# Designing an antibody Fv against a Eubacteriales S4 domain protein

This site poses a mixed chemical problem. It is made largely of loops, with a helix and strands alongside, and it sets acidic side chains and exposed backbone close to leucines and valines. A binder has to supply polar partners and nonpolar cover within a small area. The target is an RNA-binding S4 domain-containing protein from Eubacteriales, and the sequence may represent just one domain.

Target sequence: MSEAVFIGTDFIRLDAFLKLCGAATTGGEAKLAVGGGLVLVNGEVCTARGRKLRENDEITYENAVYTVRKWIK

Starting Fv: VH: EVQLVESGGGLVQPGGSLRLSCAASGFILGIVSIHWVRQAPGKGLEWVASIRASKGSIYYADSVKGRFTISADTSKNTAYLQMNSLRAEDTAVYYCARLAAAALDYWGQGTLVTVSS VL: DIQMTQSPSSLSASVGDRVTITCRASQRVYDYKRLAWYQQKPGKAPKLLIYSASRLQSGVPSRFSGSRSGTDFTLTISSLQPEDFATYYCQQMNKDGSATFGQGTKVEIK

Modelled complex:
Amino acid sequence: MSEAVFIGTDFIRLDAFLKLCGAATTGGEAKLAVGGGLVLVNGEVCTARGRKLRENDEITYENAVYTVRKWIK
Amino acid sequence: EVQLVESGGGLVQPGGSLRLSCAASGFILGIVSIHWVRQAPGKGLEWVASIRASKGSIYYADSVKGRFTISADTSKNTAYLQMNSLRAEDTAVYYCARLAAAALDYWGQGTLVTVSS
Amino acid sequence: DIQMTQSPSSLSASVGDRVTITCRASQRVYDYKRLAWYQQKPGKAPKLLIYSASRLQSGVPSRFSGSRSGTDFTLTISSLQPEDFATYYCQQMNKDGSATFGQGTKVEIK
């Protein structure tokens, strides 16, 4: 089961998302992980740290899968 | 270029010890999980242990728990597998591999460990 | 703990044949995105072919494909080539950081 990660905005940057959910422990780790091709967005390798993630996007890093969710209005 | 190189294999008697090294280049070892996977002669792949130094996460297969210790020295970009109380069934080629996006995308060439009288 | 059962254990095929290998998980896999397929030739390390159950690794020929139906995962080689005679393994990356391999499928020349 993927881990739901809630955001309060329409989107979040990939590097910020990895920090938010604790998948990366530091901003430096997030930068290296994305730039090194270690992260999938919707099943595809993504090297763009500023990739805008929106509701229902799935992020895979290491042994975990995360799903972007939005707060209910 | 991503590369992993294992070393430290050899012939050892039952009850003996060996320390394997997995030297990484082309990436920072400490921010990814490194996995040891072994293959006995003529047999399939068996996962052994993993470490992610950045989170302090370490896991072992039941077959090696209490006998093997995985570690990493991030200043040397190297992971280690300390193998104690070796048994004949530990005879295998030992590979190290890195985890990327839930798959082992790069593997070393392996180092042979033979446990025999 | 998830067990992965591959079938068949071995098969014989000719160049040009369509080959299908199945890997069945012992229980429902919540995170099918953590299933991979590897190719291994004698004396060599395994090579990643498919990640996330169906995604082709960079540099792998398009004749390889992966799919999932429930707990069954399939690797297909659409037209077998001489260099594809090897042993194939599925692998699940478990949530607890451990990994589980299938027992392997040897693809041999008929």
């Amino acid at each position: 089961m993927s881990e739901a990660v809630f955001i309060g905005t329409d989107f979040i940057r990939l590097d910020a998302f990895l920090k938010l959910c604790g998948a990366a422990t530091t901003g430096g780790e997030a930068k290296l992980a994305v730039g090194g091709g270690l992260v999938l967005v919707n099943g595809e390798v993504c090297t763009a740290r500023g990739r805008k993630l929106r509701e229902n996007d799935e992020i895979t890093y290491e042994n975990a899968v995360y799903t972007v969710r939005k707060w209910i209005k | 270029e991503v590369q992993l190189v294992e070393s430290g294999g050899g012939l050892v008697q039952p009850g003996g010890s060996l320390r394997l090294s997995c030297a990484a280049s082309g990436f920072i070892l400490g921010i990814v999980s490194i996995h040891w996977v072994r293959q006995a002669p003529g047999k399939g792949l068996e996962w052994v242990a993993s470490i992610r130094a950045s989170k302090g996460s370490i896991y072992y297969a039941d077959s090696v728990k209490g006998r093997f210790t995985i570690s990493a020295d991030t200043s040397k970009n190297t992971a280690y597998l300390q193998m104690n109380s070796l048994r004949a069934e530990d005879t295998a080629v030992y590979y190290c591999a890195r985890l990327a996006a839930a798959a082992l995308d790069y593997w070393g060439q392996g180092t042979l460990v033979t446990v025999s009288s | 703990d998830i067990q992965m059962t591959q079938s068949p254990s071995s098969l014989s095929a000719s160049v040009g044949d369509r080959v299908t290998i199945t890997c069945r998980a012992s229980q429902r896999v919540y995170d099918y995105k953590r299933l991979a397929w590897y190719q291994q030739k004698p004396g060599k390390a395994p090579k990643l072919l498919i990640y996330s159950a169906s995604r082709l690794q960079s540099g792998v020929p398009s004749r390889f494909s992966g799919s999932r139906s429930g707990t069954d995962f399939t690797l297909t080689i659409s037209s077998l080539q001489p260099e594809d005679f090897a042993t194939y393994y599925c692998q699940q990356m478990n949530k607890d950081g451990s990994a589980t391999f299938g027992q392997g499928t040897k693809v041999e020349i008929k």

All structures and binding effects described here come from computer prediction, not from laboratory measurement. Numbering runs sequentially along each chain rather than by an antibody scheme. H: and L: mark the binder's heavy and light chains, and residues without a prefix belong to the target. Each candidate is built on the current lead, initially the starting Fv, and compared with it.

## 1. H: lysine 55 to isoleucine

H:Lys55, in CDR-H2, hydrogen-bonds to the Gly22 backbone and rests against Thr25. With isoleucine, predicted affinity is lower. The complex has no reliable placement, so new contacts cannot be read. Isoleucine's side chain cannot donate a hydrogen bond, which may account for the loss.

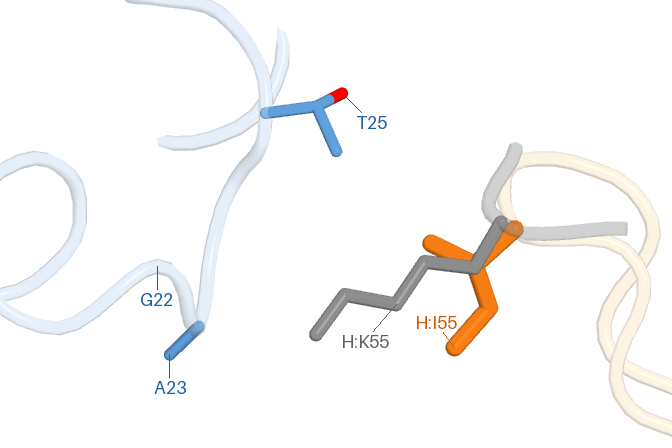
H: lysine 55 to isoleucine near Gly22, Ala23 and Thr25, with the old side chain gray, the new one orange and target residues blue. Only one of the repeated predictions is pictured each time, with dashes for its possible hydrogen bonds; a bond that most other predictions lack is treated as absent in the text.

## 2. L: arginine 55 to asparagine

L:Arg55, in CDR-L2, forms a salt bridge with Glu44 and hydrogen-bonds to the backbone of Asn42 and Gly43. Predicted binding is essentially unchanged. Asparagine keeps only the Gly43 bond, suggesting that the salt bridge adds little. Arginine stays in the lead.

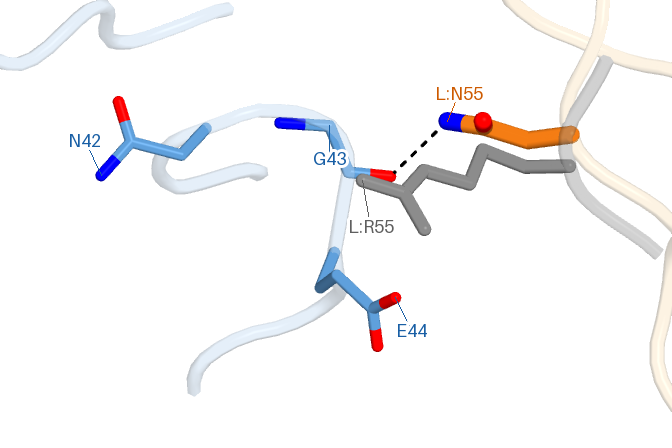
L: arginine 55 to asparagine beside Asn42, Gly43 and Glu44.

## 3. H: arginine 52 to valine

H:Arg52, in CDR-H2, pairs its charge with Glu29, hydrogen-bonds to the Ala23 backbone and touches Tyr61 and Glu62. The valine candidate ranks worse, and how it docks is uncertain. A short, neutral side chain probably cannot replace arginine's reach and charge between these glutamates.

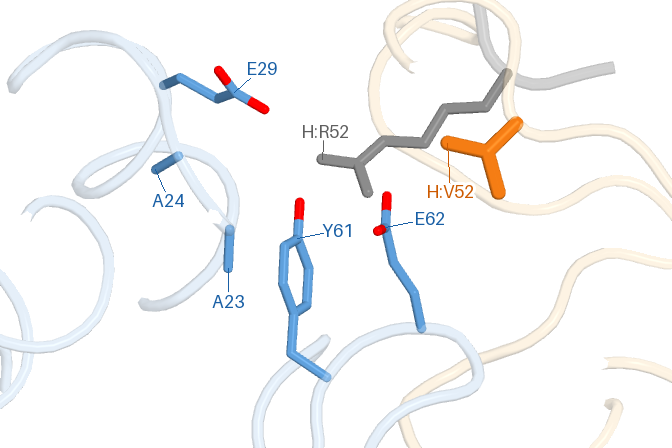
H: arginine 52 to valine among Ala23, Glu29, Tyr61 and Glu62.

## 4. H: isoleucine 31 to tyrosine

H:Ile31, in CDR-H1, lies against the helix residues Glu29 and Leu32, while its backbone hydrogen-bonds to Tyr61. Computed binding goes down. No dependable pose emerges, though one possibility is that the broad ring fits poorly against the helix.

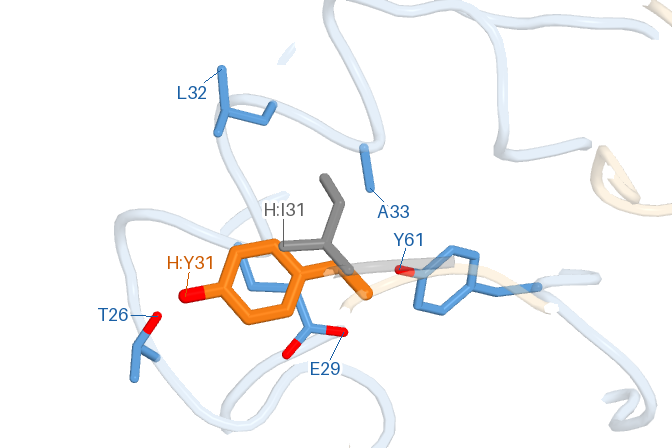
H: isoleucine 31 to tyrosine near Glu29, Leu32, Ala33 and Tyr61.

## 5. H: leucine 99 to aspartate

H:Leu99, in CDR-H3, contacts the loop residues Glu62 and Asn63. Predicted affinity is much lower with aspartate, and the binding geometry is unresolved. The substitution likely both removes nonpolar cover and places a repelling charge beside Glu62.

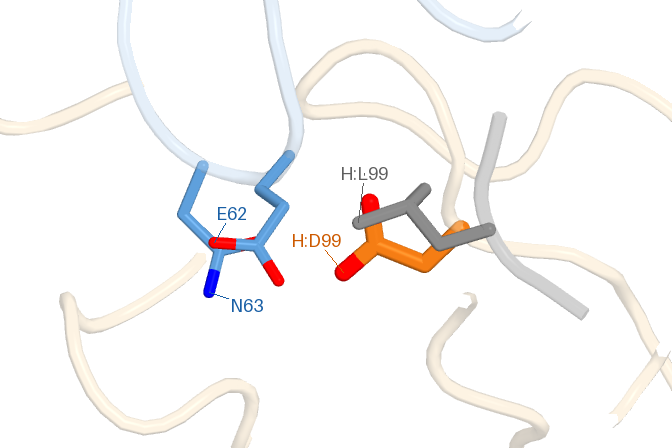
H: leucine 99 to aspartate next to Glu62 and Asn63.

## 6. L: tyrosine 30 to aspartate

L:Tyr30, in CDR-L1, leans on Met1. Predicted binding is improved, and this candidate becomes the current lead. Aspartate only grazes Met1. Nearby, L:Lys33 gains close contact with Glu58 and L:Asp31 loses contact with Val65. These small shifts do not clearly explain the gain.

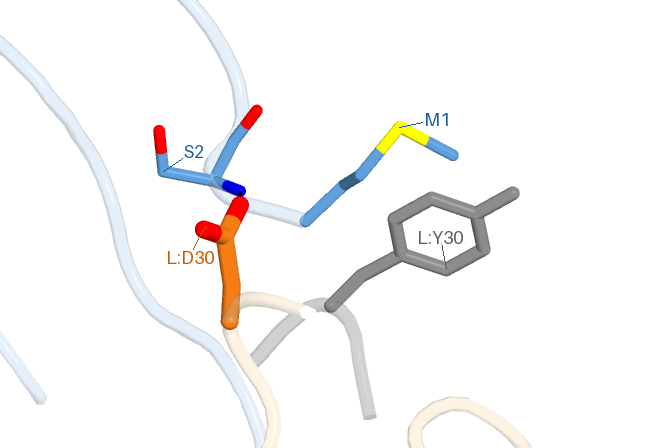
L: tyrosine 30 to aspartate near Met1 and Ser2.

## 7. L: aspartate 96 to glycine

L:Asp96, in CDR-L3, makes only glancing contact with Asn63. The candidate ranks about level with the current lead and is not kept. Glycine is equally remote, so the side chain here seems to contribute little.

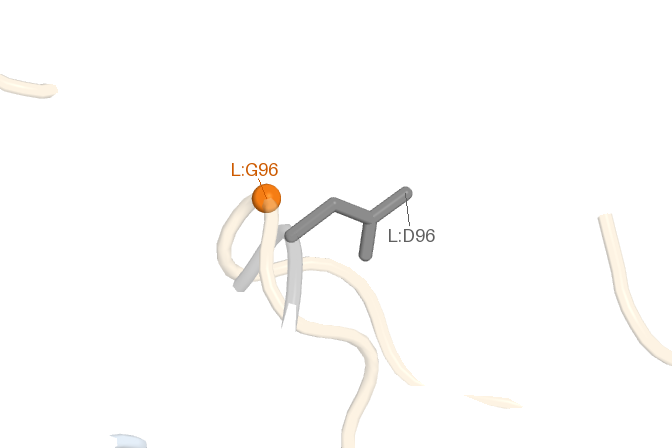
L: aspartate 96 to glycine, with no target residue close enough to draw.

## 8. L: lysine 33 to threonine

L:Lys33, in CDR-L1, forms a salt bridge with Glu58 and touches Val65. Computed binding hardly moves, and lysine is retained. Threonine hydrogen-bonds to Thr60 and meets Leu40. Elsewhere, L:Ser52 gains a bond to the Gly43 backbone, while H:Ala102 loses its backbone bond with Glu62. Such gains and losses plausibly cancel.

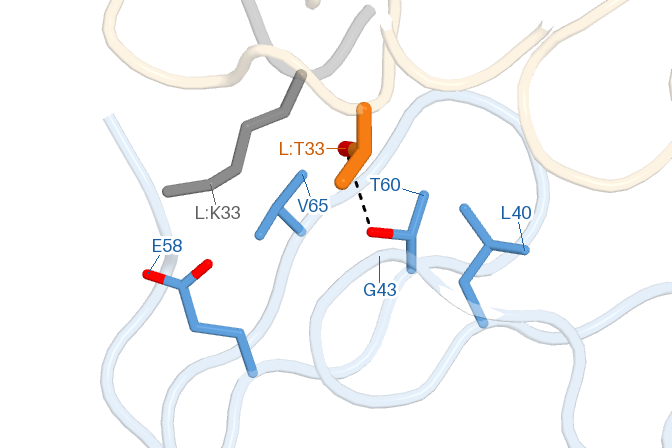
L: lysine 33 to threonine among Leu40, Glu58, Thr60 and Val65.

## 9. H: isoleucine 31 to aspartate

H:Ile31 sits against Glu29 and Leu32 and bonds to Tyr61 through its backbone. Aspartate is expected to hurt binding severely. The prediction settles on no trustworthy arrangement, but a carboxylate would probably repel Glu29 and offer Leu32 little nonpolar surface.

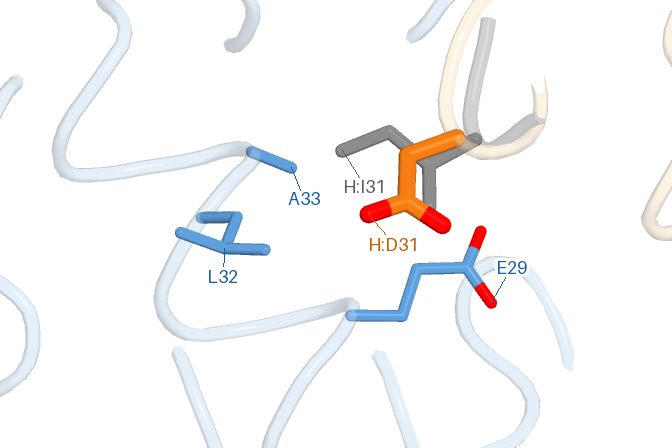
H: isoleucine 31 to aspartate facing Glu29, Leu32 and Ala33.

## 10. L: arginine 34 to tyrosine

L:Arg34, in CDR-L1, rests against Asn63. With tyrosine, the candidate ranks worse. The new residue touches Asn63, Ala64 and Val65 and hydrogen-bonds to the backbone of Met1 and Val65, while L:Lys33 loses close contact with Glu58. The contacts do not explain the decline, a reminder that a busier interface need not rank better.

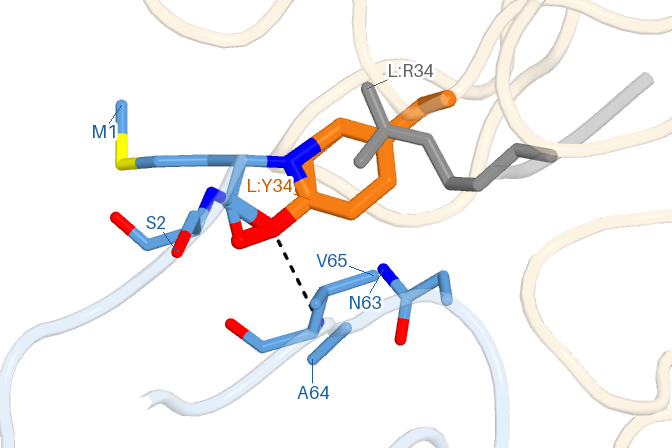
L: arginine 34 to tyrosine near Met1, Asn63, Ala64 and Val65.

## 11. H: isoleucine 31 to histidine

The side chain of H:Ile31 spans Glu29 and Leu32, and its backbone engages Tyr61. Predicted binding is reduced. Histidine keeps Glu29 and Tyr61 but loses Leu32. H:Val32 also leaves Leu38, and H:Ser54 loses a hydrogen bond to Glu29. A flat, polar ring appears to match this surface less well than a branched hydrocarbon.

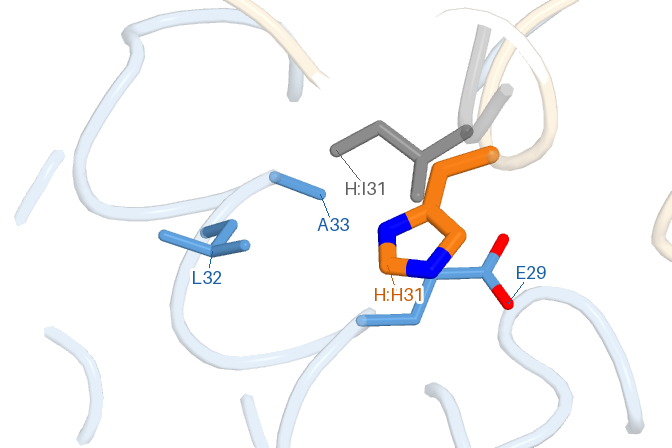
H: isoleucine 31 to histidine facing Glu29, Leu32 and Ala33.

## 12. L: glycine 97 to serine

L:Gly97, in CDR-L3, only brushes Asn63. Predicted affinity is about the same, so glycine stays. Serine comes no closer to a real contact, consistent with a position at the rim of the interface.

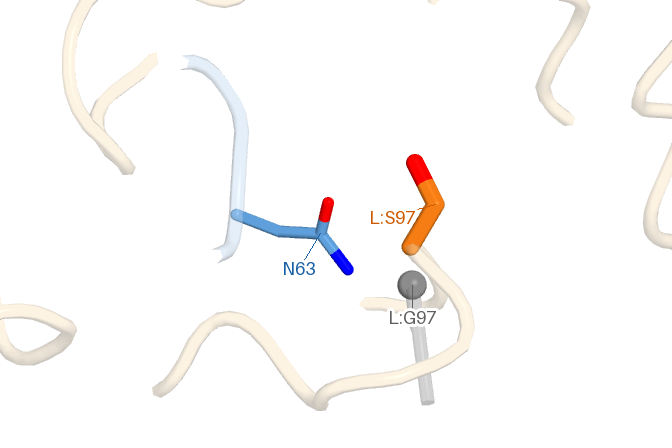
L: glycine 97 to serine near Asn63.

## 13. H: isoleucine 31 to tyrosine

This substitution returns, now on the lead carrying L:Asp30, where H:Ile31 still contacts Glu29, Leu32 and Tyr61. Computed binding again goes down. Tyrosine preserves those contacts, but H:Ser54 loses its bond to Glu29 and H:Lys55 loses contact with Ala23. The ring may disturb the seating of neighboring CDR-H2.

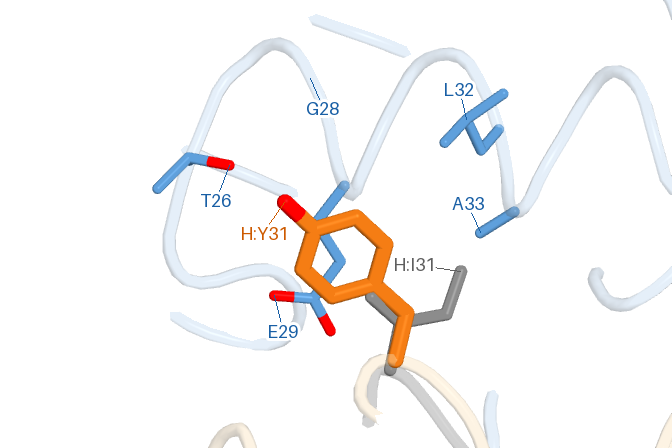
H: isoleucine 31 to tyrosine beside Thr26, Glu29, Leu32 and Ala33.

## 14. H: serine 33 to histidine

H:Ser33, in CDR-H1, hydrogen-bonds to Glu62 through both its backbone and its hydroxyl. Histidine is expected to hurt binding. It touches Glu62 without those bonds. H:Arg52 and H:Lys55 form salt bridges with Glu62, but give up their bonds to the Ala23 and Gly22 backbone, respectively, with the lysine switching to Ala23. The new charge pairs apparently cannot replace the close fit that serine allows.

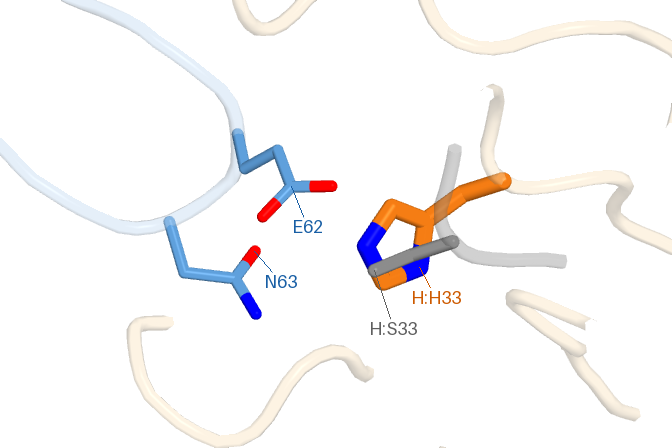
H: serine 33 to histidine next to Glu62 and Asn63.

## 15. H: alanine 100 to phenylalanine

H:Ala100, in CDR-H3, scarcely reaches Leu38. Predicted affinity is much higher with phenylalanine, and this candidate becomes the current lead. The ring lies against both Leu38 and Leu40. Covering this nonpolar patch likely outweighs the contacts lost elsewhere, such as that of L:Met93 with Asn63.

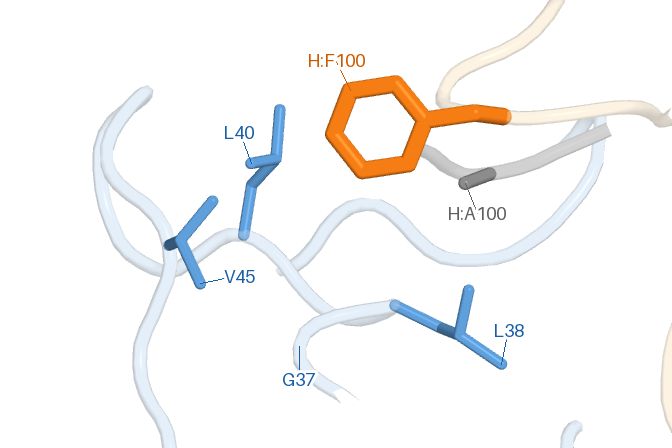
H: alanine 100 to phenylalanine near Gly37, Leu38, Leu40 and Val45.

## 16. L: arginine 34 to serine

In the current lead, L:Arg34 hydrogen-bonds to the Asn63 backbone. Predicted binding is roughly unchanged, and arginine is kept. Serine makes no lasting target contact, and L:Asp30 loses a backbone bond with Met1. Arginine thus seems dispensable here, so the earlier decline with tyrosine may reflect the ring itself.

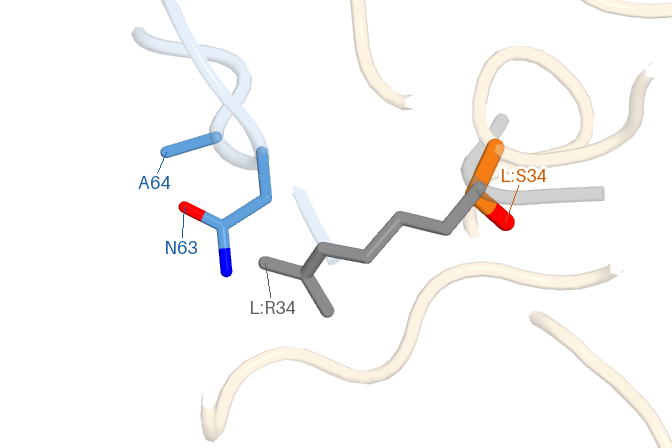
L: arginine 34 to serine near Asn63 and Ala64.

## The final design

The best design is candidate 15, which carries L: tyrosine 30 to aspartate and H: alanine 100 to phenylalanine. It ranks far better than the starting Fv, and its interface is predicted with confidence.

Final Fv: VH: EVQLVESGGGLVQPGGSLRLSCAASGFILGIVSIHWVRQAPGKGLEWVASIRASKGSIYYADSVKGRFTISADTSKNTAYLQMNSLRAEDTAVYYCARLFAAALDYWGQGTLVTVSS VL: DIQMTQSPSSLSASVGDRVTITCRASQRVDDYKRLAWYQQKPGKAPKLLIYSASRLQSGVPSRFSGSRSGTDFTLTISSLQPEDFATYYCQQMNKDGSATFGQGTKVEIK

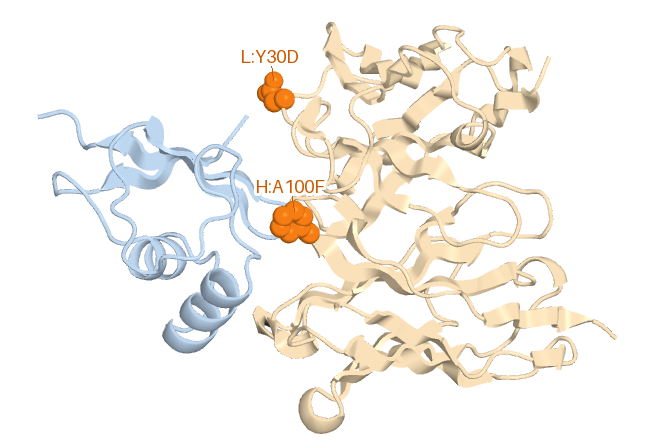
The whole final complex, with the target pale blue, the binder pale orange and the side chains that differ from the start as orange spheres.

## What this target wants from a binder

The predictions favor a heavy chain that covers nonpolar surface while satisfying the polar groups around it. They favor a large hydrophobic side chain, here H:Phe100, over Leu38 and Leu40, a branched aliphatic H:Ile31 against the helix at Leu32, and a nonpolar H:Leu99 beside Glu62 and Asn63. On the polar side, they favor the small hydroxyl of H:Ser33 at Glu62, with the long, positive hydrogen-bond donors H:Arg52 and H:Lys55 reaching Glu29 and the Gly22–Ala23 backbone.

The light chain appears more tolerant. Aspartate is preferred to tyrosine at L:30, for unclear reasons, while the substitutions tried at L:33, L:55, L:96 and L:97 make little predicted difference.

The predictions argue most strongly against aspartate at H:31 or H:99, next to the target's glutamates. They also disfavor the rings tried at H:31, H:33 and L:34, and replacing the CDR-H2 donors with aliphatic residues. Added bulk is favored where a small side chain leaves the target's leucines uncovered.